Supplementary note: residue substitutions in a 68-residue minibinder to a FAS1-like dehydratase domain-containing protein from Sporosarcina

The binder covered a continuous face of the target, formed by two helical stretches, the loops beside them and a run of β-strand. This surface was mixed: nonpolar side chains and tyrosines lay on the helices, while the strand offered backbone hydrogen-bonding groups flanked by charged and polar side chains. The target was the FAS1-like dehydratase domain-containing protein from Sporosarcina, and the sequence used may be one domain of it. Structures and changes in binding alike were judged by computation, and nothing was measured.

Target sequence: MKTSTESIVFTKEDVLQYCEAIGEENKLYTCGDYAKSHGFQTIPLPSTMPLIMYRLFTIPWEHDGGVMIHRKQECSTFRRMFIDEEYTGDITLTNVVSRKSYTFREETLSIYDKSGELCFQGTSHLVVGDTT

Starting binder sequence: LAARARRLYIKLLRSLHELHEEEEEEEEEKGKKKNKPIKVSVDADEIGGSFFIPPKYFLSLFDSIKAR

Computed backbone of the complex, before any changes:
Amino acid sequence: MKTSTESIVFTKEDVLQYCEAIGEENKLYTCGDYAKSHGFQTIPLPSTMPLIMYRLFTIPWEHDGGVMIHRKQECSTFRRMFIDEEYTGDITLTNVVSRKSYTFREETLSIYDKSGELCFQGTSHLVVGDTT
Amino acid sequence: LAARARRLYIKLLRSLHELHEEEEEEEEEKGKKKNKPIKVSVDADEIGGSFFIPPKYFLSLFDSIKAR
Repeated sequence: MKTSTESIVFTKEDVLQYCEAIGEENKLYTCGDYAKSHGFQTIPLPSTMPLIMYRLFTIPWEHDGGVMIHRKQECSTFRRMFIDEEYTGDITLTNVVSRKSYTFREETLSIYDKSGELCFQGTSHLVVGDTT
Repeated sequence: LAARARRLYIKLLRSLHELHEEEEEEEEEKGKKKNKPIKVSVDADEIGGSFFIPPKYFLSLFDSIKAR
């Protein structure tokens, strides 16, 4: 089961806000000239920032009002991502194990560049409780 | 409850970020195997608890980031 495809462009302003939130001060993420002097084409995304794309999706298997526990997060980086580039992605329901009162769920966010090459995957391990 | 979950989420993101940076440095020291994906993970237990609110909600902290 898969969401619709969504698109995103991350800006320098987005990266600055993210770095402020997580306490990252490295100039690699705030200064394009510094990034270029370190061999990057421009400012790269902080490694966990692509997870923000998760927010853009409407998730058709999600239930309102239930107890949900986010117990584990996995991230895989295949290709470095950069500001001012267009990315596309989807979320796939990759595992479901049901019990009477709880459901264990794995959801995988996959992000691709404009050439269709996989850049990032994030797998969230969730426990969803009964809402009745 | 929400304030604690927010702190844990930020801690999760920071922990994943730091693990990724450590793994990337390790790969560079091993002679530049750029074809290998970098994989990291964090269990909620490792950062002091479980999150009670879905990741979609707390990632909304960055609402300024919009679809193209």

The binder consisted of a long first helix, a strand that paired with the target strand, a short second helix, a loop and a third helix with a short tail. Each mutant below was compared with the template, meaning the best design up to that point.

The first mutant combined leucine 16 to methionine (first helix), phenylalanine 51 to aspartate (loop) and isoleucine 65 to tyrosine (third helix). Together they were predicted to destabilize the complex, and the template was kept. Met16 still packed against target Thr48, Gln73 and Cys75, and also reached Glu74. Phe51 had packed on target His70 and paired with it through the backbone; Asp51 came only marginally near Ile69. Tyr65 exchanged Asp14 for Ile52. The loss at position 51 may have contributed, since aspartate cannot replace a large nonpolar side chain.

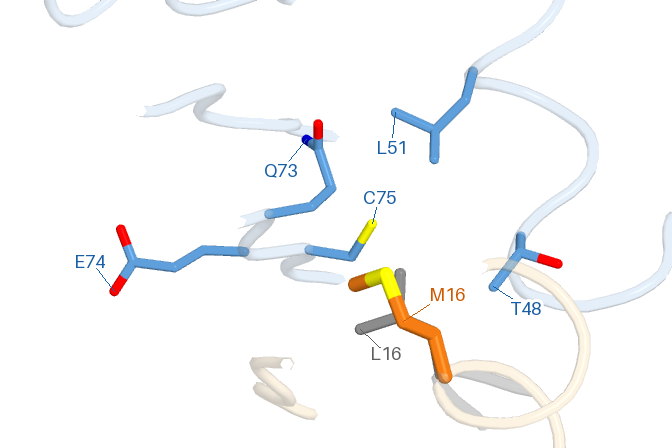
Close-up of leucine 16 to methionine, with the old side chain in gray, the new one in orange and target residues Thr48, Leu51, Gln73, Glu74 and Cys75 in blue. In every panel, a dashed line is a polar contact in that particular model; the text goes by what most predictions agree on, which may be fewer bonds.

Next came alanine 44 to glycine (second helix), with leucine 59 to isoleucine and aspartate 63 to glutamate (third helix). This mutant was predicted to leave stability essentially unchanged, and the template stood. Gly44 kept its backbone pairing with target Arg71. Leu59 had packed on Leu51, Ile52 and Tyr54, whereas Ile59 packed on Arg55. The salt bridge from Asp63 to Arg55 was absent with Glu63, although the charge was retained. The contacts do not show what offset these losses.

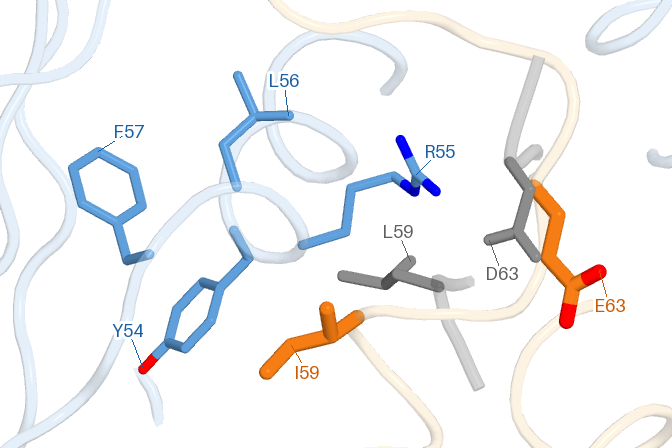
Close-up of leucine 59 to isoleucine and aspartate 63 to glutamate, with the old binder laid onto the new pose and target residues Tyr54, Arg55, Leu56 and Phe57.

Another mutant carried proline 37 to glycine (the loop before the strand), alanine 44 to isoleucine and phenylalanine 52 to leucine (the loop before the third helix). No clear change in stability was predicted, so the template was again retained. Ile44 extended the packing from target Arg71 to His70 and Lys72 and preserved the backbone pairing. In contrast, Gly37 largely lost the packing on Phe78, and Leu52 that on Ile69. The larger side chain at 44 may have compensated for the smaller ones elsewhere.

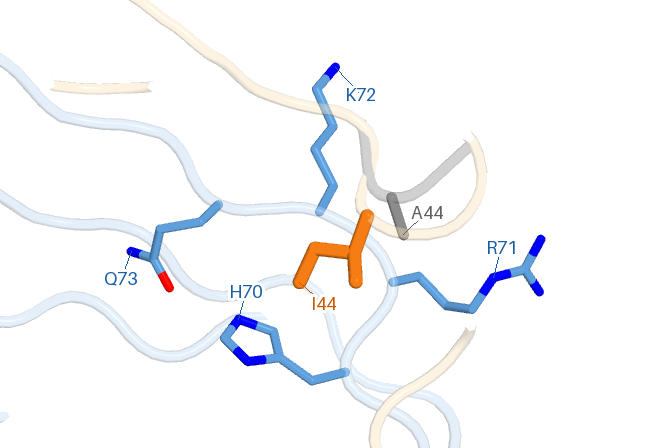
Close-up of alanine 44 to isoleucine beside target residues His70, Arg71, Lys72 and Gln73.

Histidine 17 to proline (first helix), proline 37 to leucine and arginine 68 to valine (C-terminal tail) were then combined. The complex was predicted to be strongly destabilized, to the point that the binder could not be placed reliably on the target; the template was unchanged. In the template, His17 packed on target Ile22, Tyr29 and Pro46 and hydrogen-bonded to Glu24 and Ser47. Proline cannot make those side-chain hydrogen bonds and tends to disrupt helices, a plausible but unisolated cause.

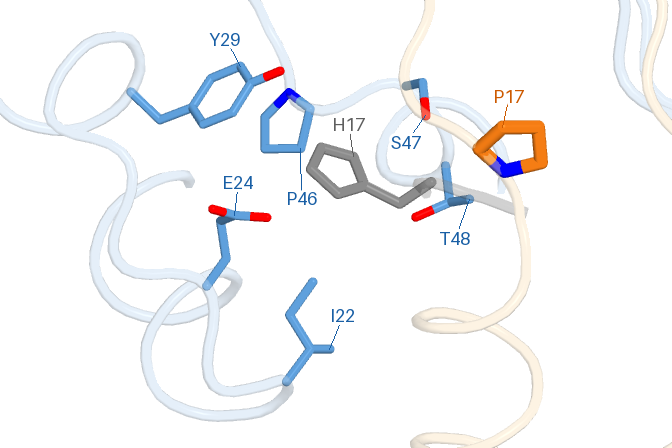
Close-up of histidine 17 to proline, with target residues Ile22, Glu24, Tyr29, Pro46, Ser47 and Thr48.

The mutant with lysine 39 to arginine (strand), proline 55 to methionine (start of the third helix) and lysine 66 to leucine (tail) was predicted to stabilize the complex, and all three substitutions entered the template. Arg39 packed on target Ser76 as lysine had. Met55 kept Tyr54 and His70 but not the earlier packing on Leu126. Lys66 had lain at the margin near Ile8; Leu66 packed on Ile52, Arg55 and Leu56. Replacing a charged side chain with a nonpolar one there probably suited Ile52 and Leu56, though the three effects were not separated.

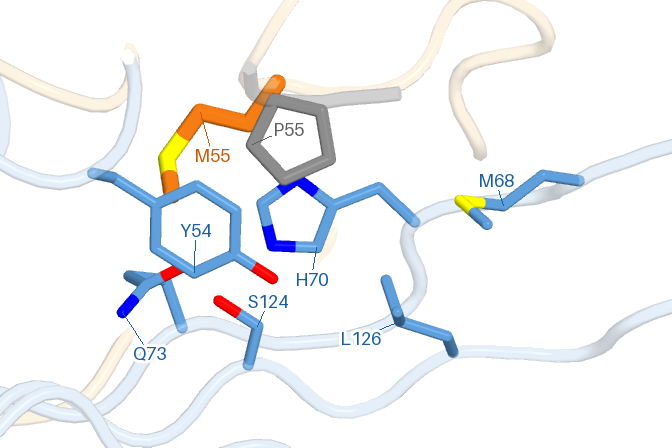
Close-up of proline 55 to methionine, with target residues Tyr54, Met68, His70, Gln73, Ser124 and Leu126.

Three substitutions on the third helix followed: methionine 55 to histidine, lysine 56 to alanine and serine 60 to alanine. Stability was predicted to be about the same, and the template was not replaced. His55 packed on target Tyr54, Met68, His70 and Leu126 and gained backbone pairing with Met68. Ala56 lost the packing on Tyr54 and the salt bridge to Glu62, as expected for a short, uncharged side chain. Ser60 had been peripheral, and Ala60 made no steady contact.

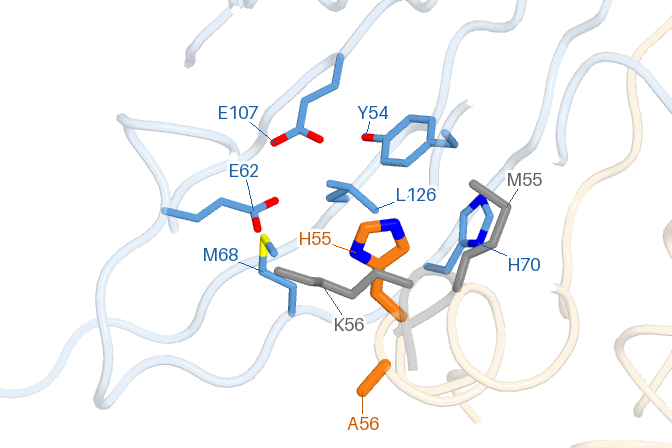
Close-up of methionine 55 to histidine and lysine 56 to alanine, with the old binder laid onto the new pose and target residues Tyr54, Glu62, Met68, His70, Glu107 and Leu126.

Tyrosine 9 to lysine and glutamate 24 to asparagine (both first helix) were joined with valine 42 to tyrosine (strand). A large destabilization was predicted, again without a dependable bound arrangement, and the template was kept. Tyr9 had packed on and hydrogen-bonded to target His70, Glu24 had formed a salt bridge with Arg80, and Val42 had paired with Gln73 through the backbone. Asparagine, being neutral, could not maintain the salt bridge, but the share of each substitution is unknown.

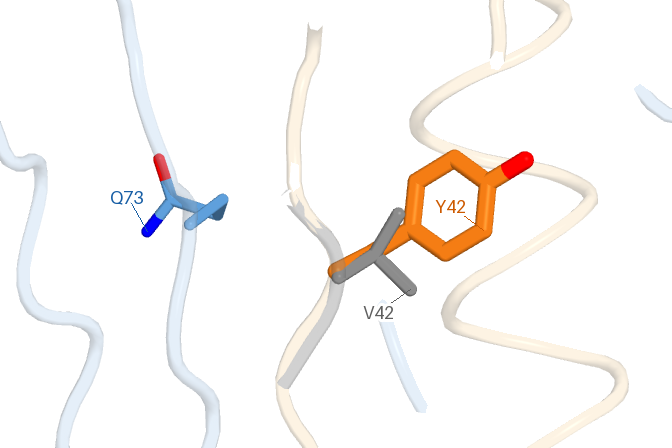
Close-up of valine 42 to tyrosine beside target residue Gln73.

With alanine 44 to valine and leucine 59 to isoleucine, the complex was predicted to be stabilized, and both changes were carried forward. Val44 packed on target His70, Arg71 and Lys72, where alanine had reached only Arg71, and kept the backbone pairing. Ile59 packed on Tyr54 and Arg55. Nearby, binder Asp45 gained a salt bridge with Arg71. The larger nonpolar surface at 44 probably helped. The salt bridge from Lys56 to Glu62 disappeared here without preventing the gain.

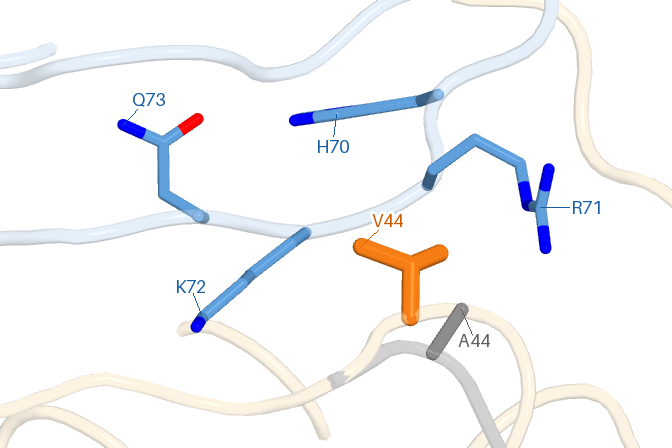
Close-up of alanine 44 to valine, with target residues His70, Arg71, Lys72 and Gln73.

Valine 44 to leucine, isoleucine 65 to valine and leucine 66 to asparagine formed the following mutant. It was predicted to destabilize the complex, leaving the template as it was. Leu44 made the same listed contacts as Val44, so position 44 offers no visible explanation. Val65 packed on target Asp14 and Ile52 rather than Tyr18 and Ala21. Leu66 had packed on Asp14 and Ile52, while Asn66 was only loosely near Ile8 and Val9; the exchange of a nonpolar for a polar side chain may have been unfavorable.

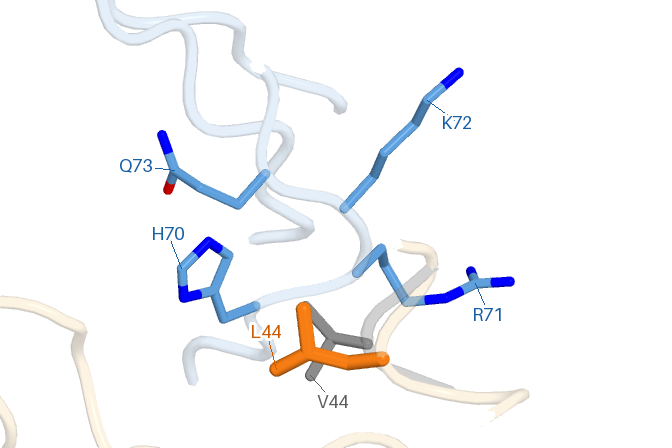
Close-up of valine 44 to leucine, with target residues His70, Arg71, Lys72 and Gln73.

Glutamate 23 to lysine (first helix), valine 42 to alanine (strand) and phenylalanine 62 to leucine (third helix) were tested together. They were predicted to stabilize the complex, and all three joined the template. Residue 23 had no steady target contact before or after. Ala42 retained the backbone pairing with target Gln73. Leu62 still packed on Leu51 and Ile52 but no longer on Arg55. The contacts do not account for the improvement, although leucine clearly remained compatible with this nonpolar patch.

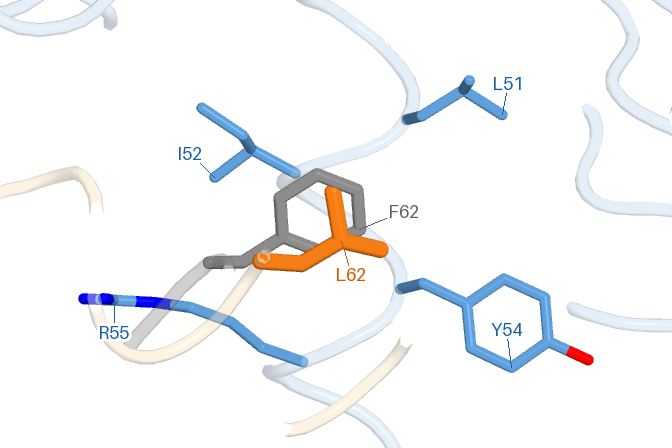
Close-up of phenylalanine 62 to leucine, with target residues Leu51, Ile52, Tyr54 and Arg55.

For histidine 20 to threonine (first helix) and aspartate 43 to glutamine (strand), the predicted stability was nearly the same, and neither was adopted. Thr20 kept the packing on target Ser47 but lost the hydrogen bond from His20 to Thr77. Gln43 packed on Lys72, which Asp43 had only approached. This modest new contact may have balanced the lost hydrogen bond.

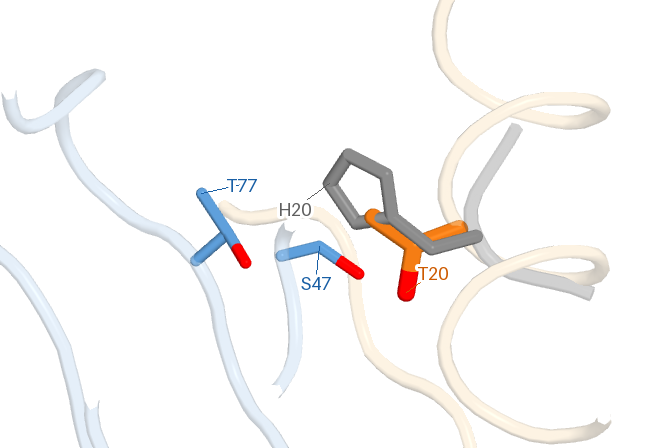
Close-up of histidine 20 to threonine, with target residues Ser47 and Thr77.

Leucine 13 to phenylalanine (first helix) and isoleucine 53 to lysine (loop) made up another mutant, which was predicted to destabilize the complex greatly; the template did not change. Phe13 kept its backbone hydrogen bond to target Thr48 and its packing on Tyr18, but exchanged Ile22 for Leu51. At position 53, the backbone pairing with His70 was lost, and Lys53 lay only at the edge of Met68. The salt bridge between binder Asp45 and Arg71 also disappeared. A charged lysine beside nonpolar Met68 was probably a poor match.

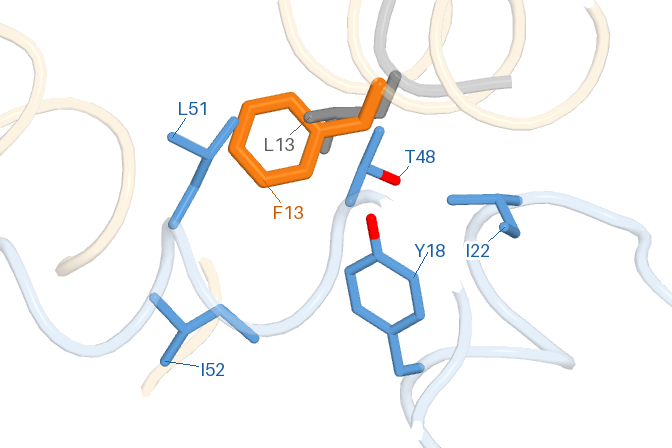
Close-up of leucine 13 to phenylalanine, with target residues Tyr18, Ile22, Thr48, Leu51 and Ile52.

Leucine 16 to asparagine, aspartate 45 to tyrosine (second helix) and leucine 66 to lysine were combined next. The prediction was of strong destabilization, and the template remained in place. Leu16 had packed on target Gln73; Asn16 made only slight approaches to Ser47 and Thr48. Tyr45 lost both the salt bridge and the backbone pairing with Arg71. Lys66 no longer packed on Asp14 and Ile52. Removing the negative charge opposite Arg71 is a likely contributor, but not an isolated one.

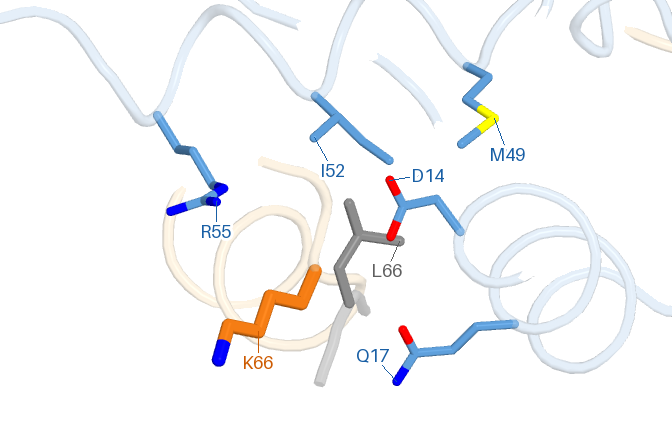
Close-up of leucine 66 to lysine, with target residues Asp14, Gln17, Met49, Ile52 and Arg55.

A mutant with glutamate 24 to alanine, valine 40 to alanine (strand) and valine 44 to threonine was likewise predicted to be much less stable in complex, and the template was retained. Ala24 lost the salt bridge to target Arg80, as an uncharged side chain must. Ala40 preserved the backbone pairing with Cys75. Thr44 gained side-chain hydrogen bonds to the backbone of His70 and Arg71 but no longer packed on Lys72. The new hydrogen bonds evidently did not compensate for the combined changes.

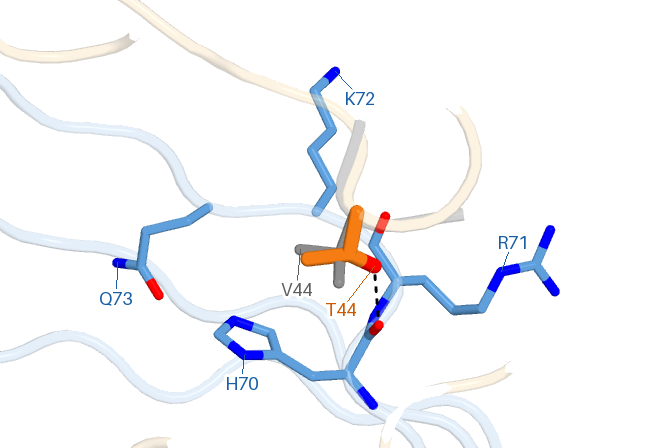
Close-up of valine 44 to threonine, with target residues His70, Arg71, Lys72 and Gln73.

Valine 40 to methionine and phenylalanine 58 to tyrosine (third helix) were predicted to destabilize the complex markedly, so the template was kept. Locally, both appeared to gain: Met40 packed on target Cys75 while keeping its backbone pairing, and Tyr58 packed on Tyr54 and Met68 and hydrogen-bonded to His70. Elsewhere, hydrogen bonds from Tyr9 to His70, Arg14 to the backbone of Gly23 and His20 to Thr77 were lost. These losses may have contributed, but the contacts do not explain the size of the effect.

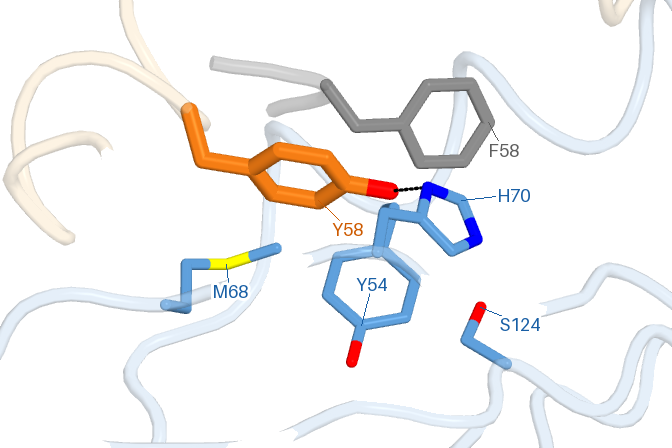
Close-up of phenylalanine 58 to tyrosine, with the old binder laid onto the new pose and target residues Tyr54, Met68, His70 and Ser124.

Glutamate 24 to alanine recurred, now with isoleucine 65 to valine and arginine 68 to tryptophan. Severe destabilization was predicted, and the template was unaltered. The salt bridge to target Arg80 was again lost. Val65 packed on Tyr18 but not Ala21. Arg68 had formed a salt bridge with Asp14 and hydrogen bonds involving Val9 and Arg55, despite lying near the like charge of Arg55; Trp68 packed on Ala21 instead. The loss of two charge pairs offers a reasonable, though partial, explanation.

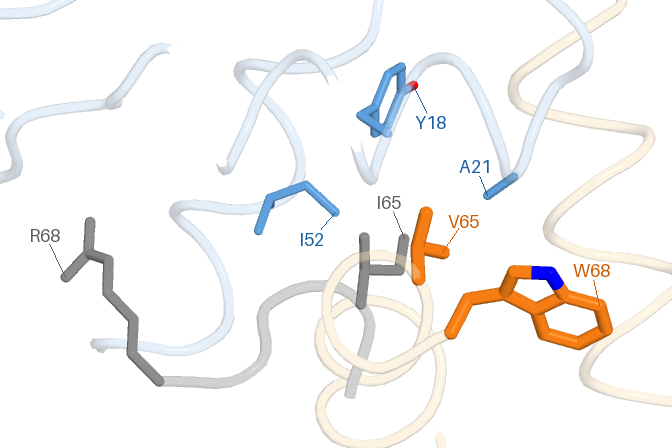
Close-up of arginine 68 to tryptophan and isoleucine 65 to valine, with the old binder laid onto the new pose and target residues Tyr18, Ala21 and Ile52.

Aspartate 45 to serine, serine 50 to glycine (loop) and arginine 68 to glutamine were predicted to destabilize the complex, and the template was maintained. Ser45 lost the salt bridge and backbone pairing with target Arg71. Residue 50 had no steady contact in either form. Gln68 lost all the contacts of Arg68, including the salt bridge to Asp14. Both contacting positions had exchanged a charged side chain for a neutral one, which probably weakened the electrostatic match.

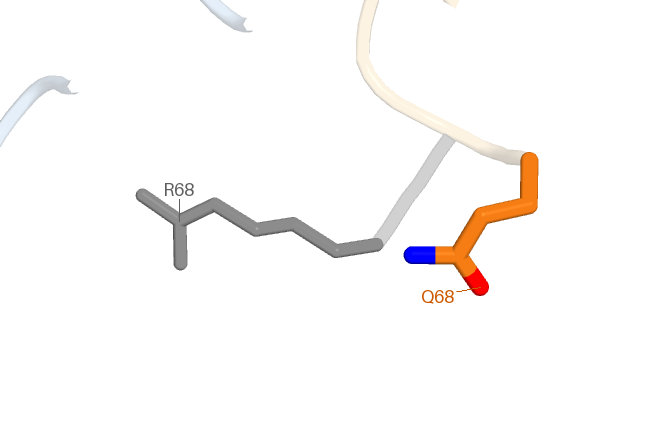
Close-up of arginine 68 to glutamine, with the old binder laid onto the new pose and no target residue close enough to be drawn.

Leucine 8 to valine (first helix), isoleucine 53 to methionine (loop) and tyrosine 57 to aspartate (third helix) were predicted to stabilize the complex, and all three were incorporated into the template. Met53 kept the backbone pairing with target His70. Residues 8 and 57 made no steady target contact before or after. Gains appeared elsewhere, with Ile10 packing on Ala21, Leu12 on Gln73 and Leu66 on Arg55. How the substitutions produced them is not evident from the contacts.

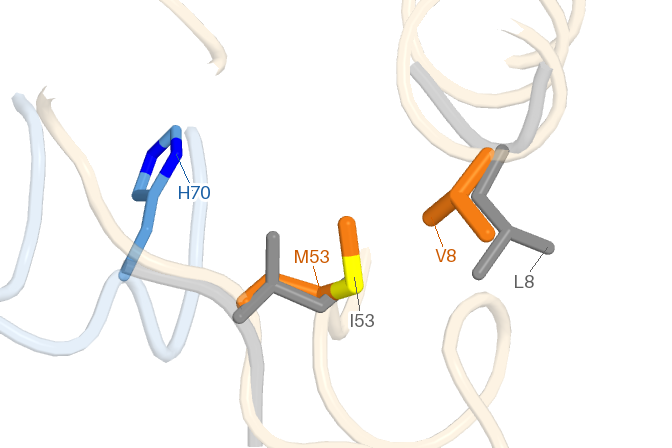
Close-up of isoleucine 53 to methionine and leucine 8 to valine, with target residue His70.

This mutant was the best design overall. Relative to the starting binder, its complex was predicted to be greatly stabilized, with a confidently modelled interface.

Final binder sequence: LAARARRVYIKLLRSLHELHEEKEEEEEEKGKKKNKPIRVSADVDEIGGSFFMPMKDFISLLDSILAR

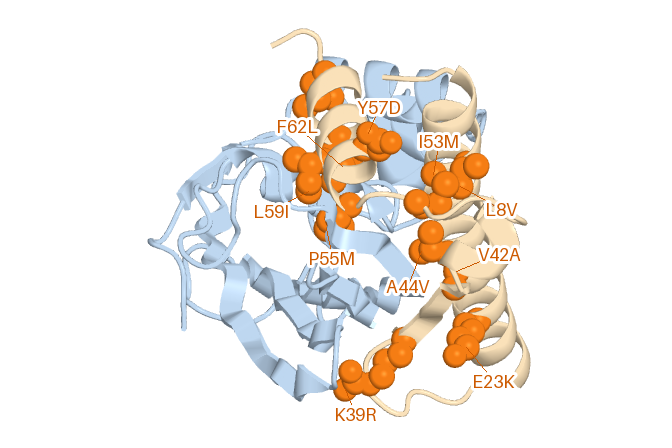
The whole final complex, with the target in pale blue, the binder in pale orange and the side chains that differ from the starting design as orange spheres.

Taken together, the predictions favored a binder that met three features of this target. Along the target strand, backbone pairing by residues 38, 40, 42, 44 and 45 matched Thr77, Cys75, Gln73 and Arg71. Pairing alone was not sufficient, since mutants with alanine or methionine at 40 kept it and still fared much worse, in combination with other changes. Alanine was accepted at 42. Valine at 44 accompanied a gain, whereas glycine and isoleucine were neutral and leucine and threonine unfavorable in their respective combinations.

Against the helical surface, the predictions favored nonpolar side chains: leucine at 13, 16, 62 and 66, and isoleucine at 59 and 65, facing Tyr18, Ala21, Leu51, Ile52 and Tyr54, with Leu16 reaching Gln73. Polar replacements at 16 and 66 occurred only in weakened mutants, but so did methionine at 16 and phenylalanine at 13, so nonpolar character alone was not enough. At 55, methionine and histidine were about equally acceptable; at 53, methionine was favored and lysine was not.

Charge complementarity formed the third feature. Glu24 opposite Arg80, Asp45 opposite Arg71 and Arg68 opposite Asp14 are best retained, because every mutant that replaced one of them was predicted to be weaker, although always alongside other substitutions. The Asp63 pair with Arg55 appeared less critical, as glutamate there was tolerated in combination, and the Lys56 pair with Glu62 was dispensable. His17, which bridged Glu24 and Ser47 of the target, should not become proline. These preferences remain computational, and most come from combined substitutions, so single changes would be needed to assign each effect.